# Shaping a minibinder for a DUF1515 protein

The target is a DUF1515 domain-containing protein from Acetobacteraceae. The site lies in its largely helical C-terminal portion, rich in valine and alanine, with two tryptophans.

Target sequence: MAESLADLAAKIEEHSAVIATHTGDIADLKNSLDQTQKTLAAMSEKQAEFHGENRARSEHQERTSRESAEKTQSAVKSLADQVSRLGSVRGWVGWAVVTATSAGVATVMSHLAIHP

Starting 93-residue minibinder: SEARREMQRELIDVIQSDDEERRRRFFKELDGDLSEEDYELQMALAEIAREAFANGEDDSLEYLLRVLQVARQKLSEERFLAFVERFQFFASQ

Predicted complex (target, then binder):
């Protein structure tokens, strides 16, 4: 009915203010989304880097284990050759028992063998 | 050497003995830090030795493999290699 031009102008002014506020909020949300996307990309890069480091660590462990196994196999083969030359079990089994557990015992026995 | 041969004879005699206290004293005198777990390993190997002595068999390789299997079961990889190297050194003397 008698809503004046002043009432309509006031409503237009009010709506313009709300539109400006929403425009600012939309810009803030866009900036927050952009920052979130950059953070996710950085996390993805760190995750890829972590997996690469784990793979390298696993490969090093596998190589070290293989090298240790080869060293052990070589030592066992040399021991088998020496035991074969000794002939009887009595010639070596006492040494196997006494040397099974201690470098200190091996040191004492080495001294006895060197100083007849 | 005389000392080496005498020790070897005493090792065999102790291993063959029925006297557990004599065996325990003997191996603990050689290694004052010998743990019960390590003593159990030495006695497991001694049992293989006693079996070999009872059978009169000269097949050193077969008994060596049994010794190595028991040692491999009870020792870490690093300790097993150390054992083999010590054993090899003394056996070569």

All structures and binding changes here are computed, and none is confirmed by measurement. Each variant is made from, and compared with, the reference, meaning the best design so far. Residues belong to the binder unless marked as the target's.

## Q16D/E85W/R86M

What does Q16D/E85W/R86M do to predicted binding? It reduces it. D16 gains a salt bridge to target R90, but W85 finds no steady partner, and M86 loses arginine's hydrogen bonds to the backbone of target T99 and A100. That loss may outweigh the gain.

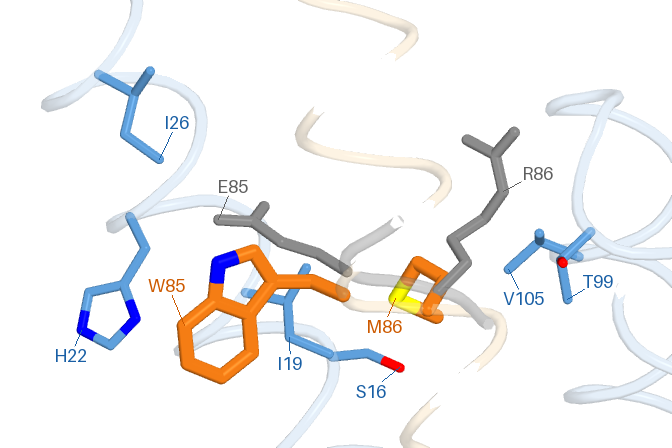
R86M and E85W with target I19, H22, T99 and V105, the old binder overlaid on the new pose (old side chains gray, new orange, target blue). The close-ups each come from a single predicted structure, whose polar contacts are dashed; the text goes by what most predictions agree on, which may be fewer bonds.

## L11F/F87W

Is L11F/F87W harmful or helpful to the modelled complex? Very harmful. In the reference, L11 rests against target G94, W95 and V98, and F87 against target L79, W92 and A96. Larger side chains may crowd these spots, though the variant cannot be placed reliably.

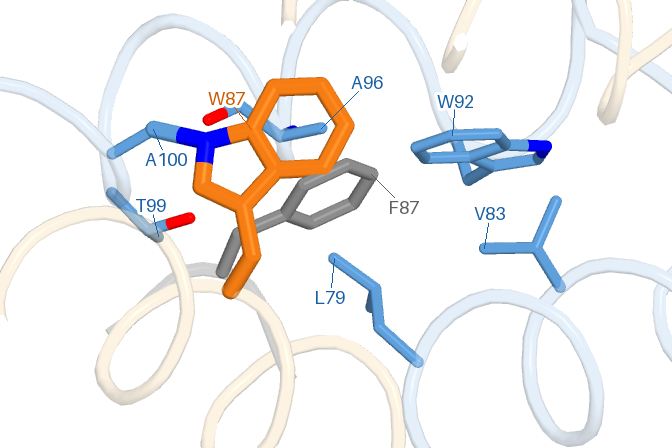
F87W with target L79, W92 and A96.

## A49F/Q88F

True or false: A49F/Q88F is predicted to bind less tightly than the reference? True, far less tightly, and its position is uncertain. Phenylalanine may not fit where A49 meets target V93, and may suit the polar target Q82 less well than Q88 does.

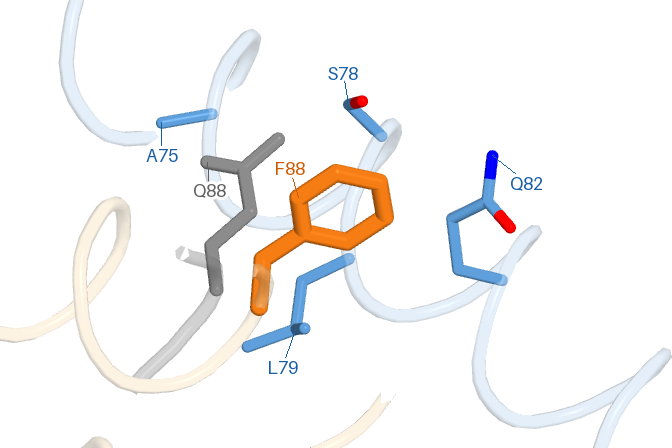
Q88F with target S78, L79 and Q82.

## F53L/S60N/F83Y

Would you expect F53L/S60N/F83Y to give a stronger or weaker binder? Stronger, by prediction, and it becomes the reference. L53 keeps the contacts with target R90 and V93. In helix 4, N60 trades serine's hydrogen bonds to target G87 and W92 for one to the backbone of target V83. Y83 retains the ring's packing and adds a bond to the backbone of target A96. These bonds plausibly help, but no substitution is tested alone.

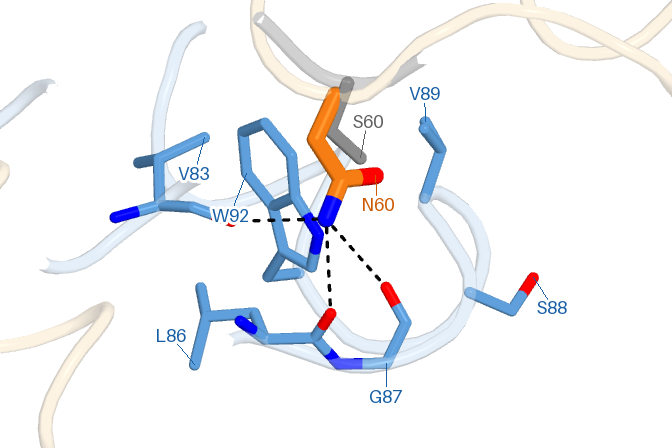
S60N with target V83, G87 and W92.

## Q8H/L64S

How would you summarise the effect of Q8H/L64S? Predicted binding is greatly reduced. H8 extends its contacts beyond target G91 and bonds to the backbone of target G94. S64, however, gives up leucine's packing against target L79, A80 and V83, and uncovering this nonpolar patch is the likelier cost.

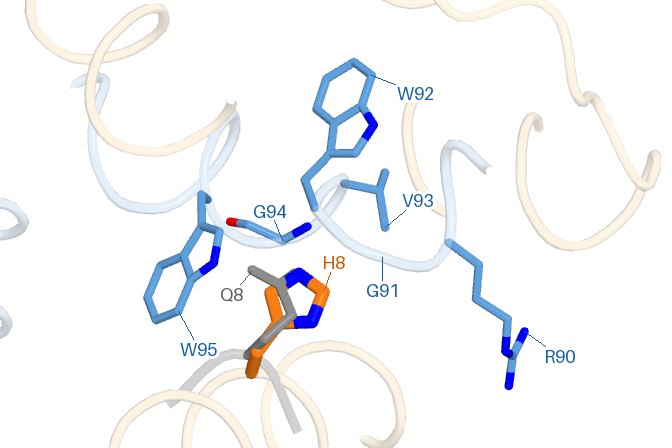
Q8H with target G91, W92, G94 and W95.

## R4Q/A49E

Does R4Q/A49E harm or help the predicted complex? It harms it badly, leaving no dependable binding arrangement. In the reference, R4 lies against target W95 and A49 against target V93. As with phenylalanine, position 49 may lack room for glutamate, whose charge would also be costly to bury.

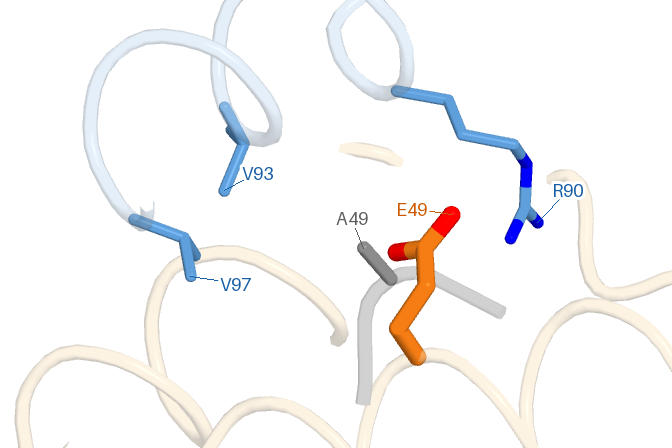
A49E with target R90, V93 and V97.

## Q8V/V67W

True or false: Q8V/V67W loosens predicted binding? True, by a wide margin. Valine removes the amide beside target G91, while tryptophan adds bulk where V67 grazes target A96. Crowding is plausible, but the modelled complex is too uncertain to show it.

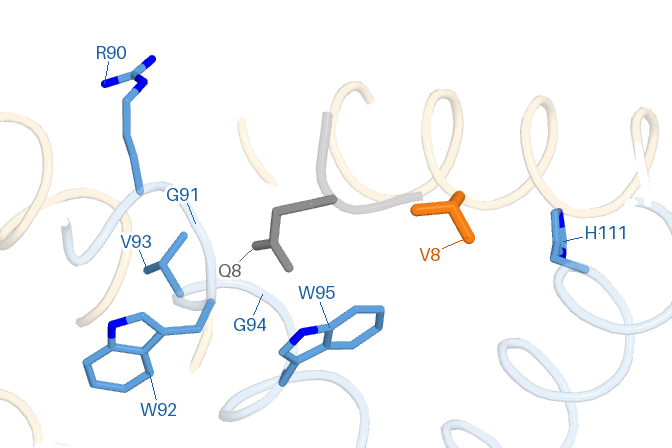
Q8V overlaid on the earlier pose, with target G91, G94 and W95.

## L45E/F87L

With L45E/F87L, is the binder expected to be stronger or weaker? Weaker. E45 brings a charge near the nonpolar target A96, V97 and A100, still only brushing them. L87 keeps target L79 and A96 but loses both target tryptophans. Either change could contribute.

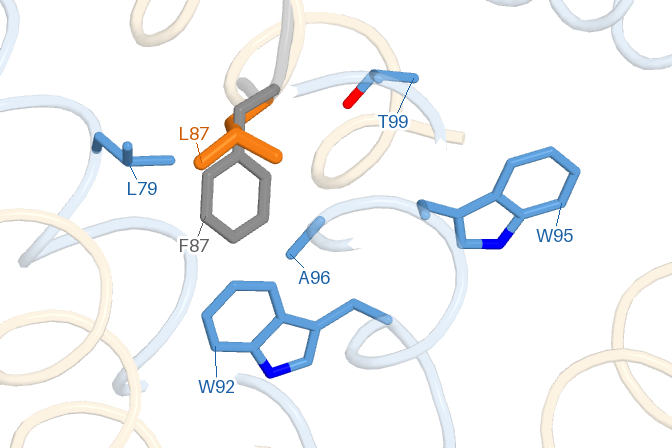
F87L with target L79, W92, W95 and A96.

## E57M/A91L

What is the predicted consequence of E57M/A91L? Enhanced binding, making this the reference. In a loop, M57 lightly meets target V89, where glutamate had no steady partner. A91 only skimmed target W95, whereas L91 reaches toward target L79, Q82, V83 and L86. Extra nonpolar surface may help, though such faint contacts explain little.

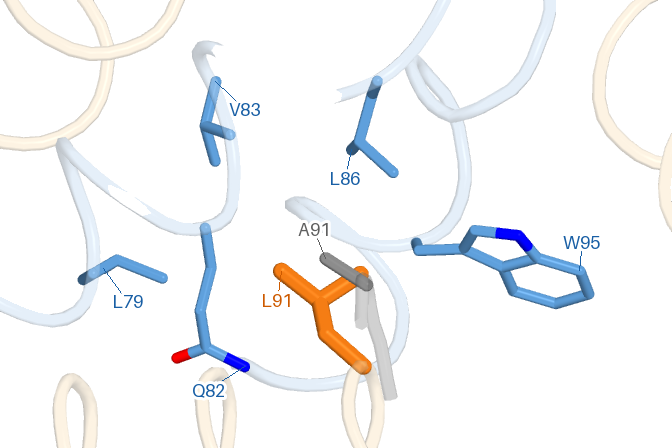
A91L with target L79, Q82, V83 and L86.

## Q8H/Y63L/E77D

Is Q8H/Y63L/E77D harmful or helpful? Neither; it is predicted to be roughly neutral, so the reference stays. H8 again broadens its contacts, L63 loses tyrosine's bond to the backbone of target V93, and D77 loses the bond to target S68. Gains and losses may cancel. Tolerance of Q8H here also points to L64S as the earlier problem.

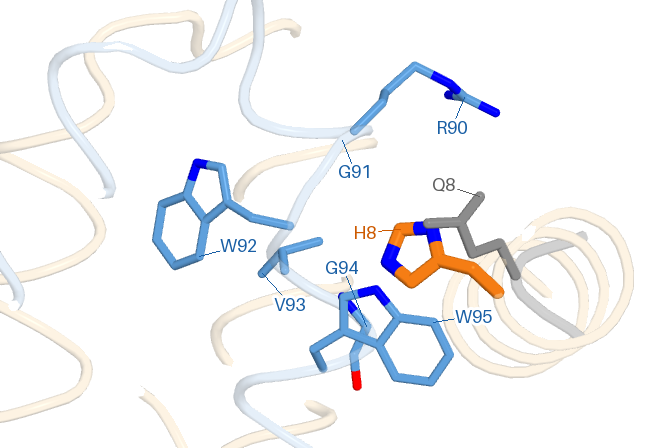
Q8H beside target residues R90 through W95.

## F87R/F89L/F90H

True or false: F87R/F89L/F90H binds less tightly than the reference in the prediction? True, much less tightly. R87 forms hydrogen bonds to target A96 and T99 but leaves target W92 and W95. H90 loses target W95, V108 and M109, and L89 loses a faint contact with target M109. Polar bonds apparently cannot repay the removal of three rings from helix 5.

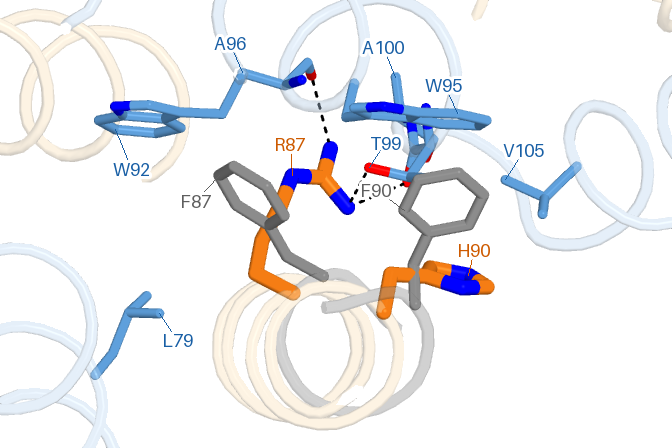
F87R and F90H with target W95, A96, T99 and V105.

## L41K/L53H/R86F

Would you call L41K/L53H/R86F a stronger or weaker binder? Far weaker, as computed, with no trustworthy placement. The leucines beside target A100 and V93 become polar, while F86 cannot reproduce arginine's hydrogen bonds to target T99, A100 and S102. All three look like chemical mismatches.

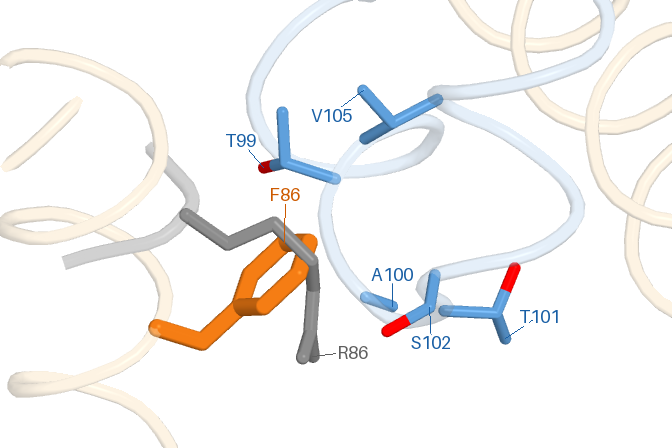
R86F overlaid on the earlier pose, with target T99, A100 and S102.

## E77K/F87T

How does E77K/F87T affect predicted binding? It enhances it, and both substitutions are carried forward. K77 loses the bond to target S68. T87 sheds most of phenylalanine's contacts but keeps target L79 and hydrogen-bonds to target T99, while L64 gains contact with target W92. A compact, uncharged partner for target T99 may offer what leucine and arginine do not, although K77 could also contribute.

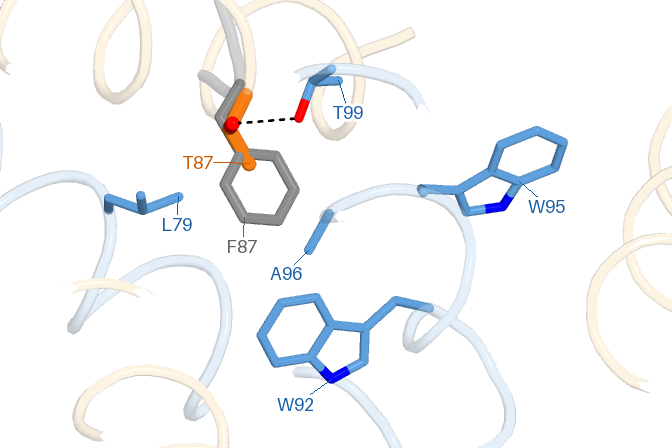
F87T with target L79, W92 and T99.

## L53Y/T87Y

Does L53Y/T87Y help or harm the modelled complex? It harms it severely, and no clear binding mode emerges. Tyrosine may be too large or polar where L53 meets target V93, and too long to repeat T87's bond to target T99.

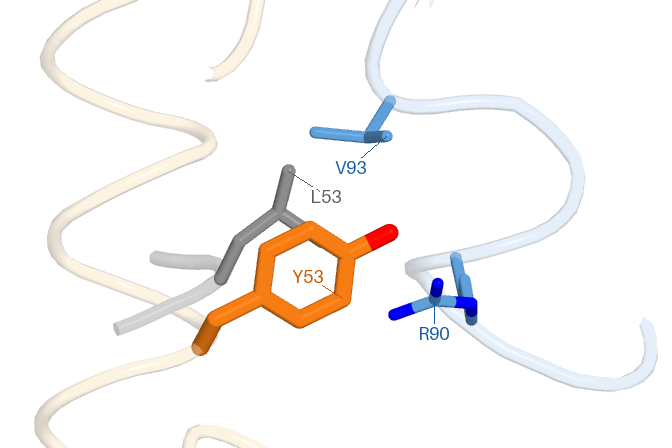
L53Y overlaid on the earlier pose, with target R90 and V93.

## Q16W/L30W/L45Q

True or false: Q16W/L30W/L45Q is expected to bind less tightly than the reference? True, and the drop is large. In helix 2, L30 nestles among target V98, G104, T107 and V108, whereas W30 merely grazes target T107. W16 stays peripheral, and Q45 gains contact with target V97. The lost leucine packing is a likely cause.

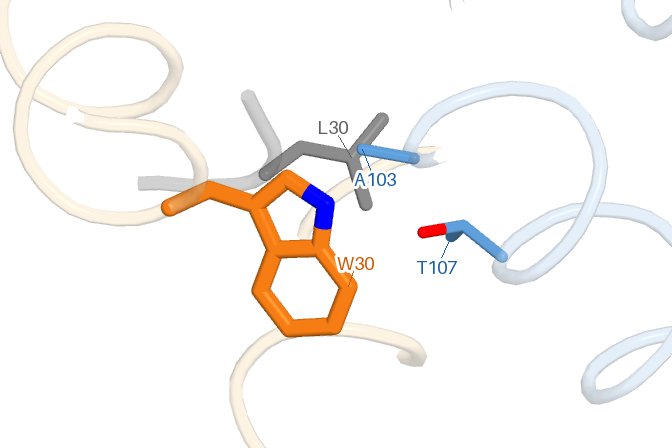
L30W with target A103 and T107, the old binder overlaid on the new pose.

## E85W/L91Q

Would E85W/L91Q make a stronger or weaker binder? Much weaker, by prediction, with an unresolved position on the target. L91 now lies against target W92 and W95, which glutamine probably suits less well. E85 only skims target K71 and A75, but E85W appears in two losing variants and may share the blame.

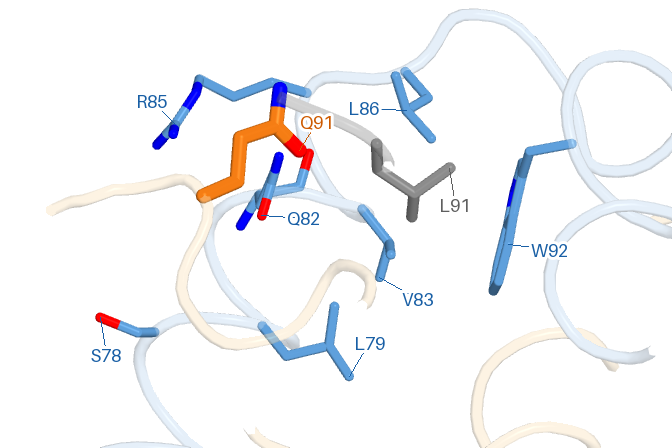
L91Q overlaid on the earlier pose, with target L79, Q82 and W92.

## M7I/L45M

What follows from M7I/L45M? Reduced predicted binding. In helix 1, flexible M7 spans target W95, V108 and H111, while branched I7 meets only target L112. M45 adds contact with target V97, apparently too little to compensate.

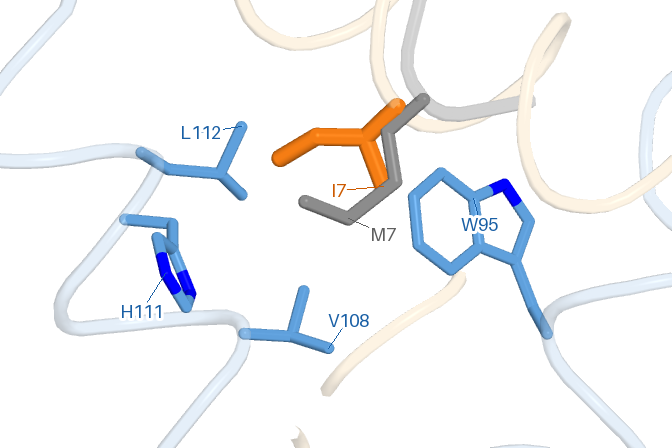
M7I with target W95, V108, H111 and L112.

## The resulting design

The best design combines F53L/S60N/F83Y, E57M/A91L and E77K/F87T. It is predicted to bind far better than the start, with a confidently modelled interface.

Final sequence: SEARREMQRELIDVIQSDDEERRRRFFKELDGDLSEEDYELQMALAEIAREALANGMDDNLEYLLRVLQVARQKLSKERFLAYVERTQFFLSQ

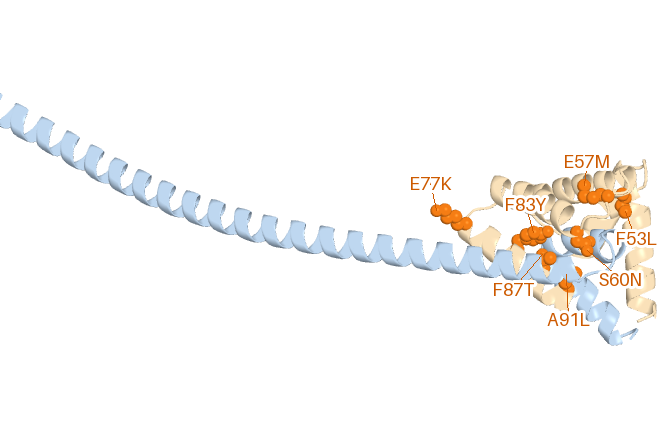
The final complex, with the target pale blue, the binder pale orange and side chains that differ from the start as orange spheres.

## What this target wants

The predictions favor nonpolar side chains that fit closely: M7, L11, F90 and L91 around target W95, L30 against target V98 and V108, L53 against target V93, and L64 over target L79 and V83. They also favor hydrogen bonds to the target's backbone from N60, Y83 and R86, and a small hydroxyl-bearing residue at 87 facing target T99.

They disfavor added bulk at 11, 30, 49 and 67, polar replacements at 41, 45, 53, 64, 90 and 91, loss of arginine at 86, and tryptophan, tyrosine or arginine at 87. Because every variant combines substitutions, each of these preferences remains an inference.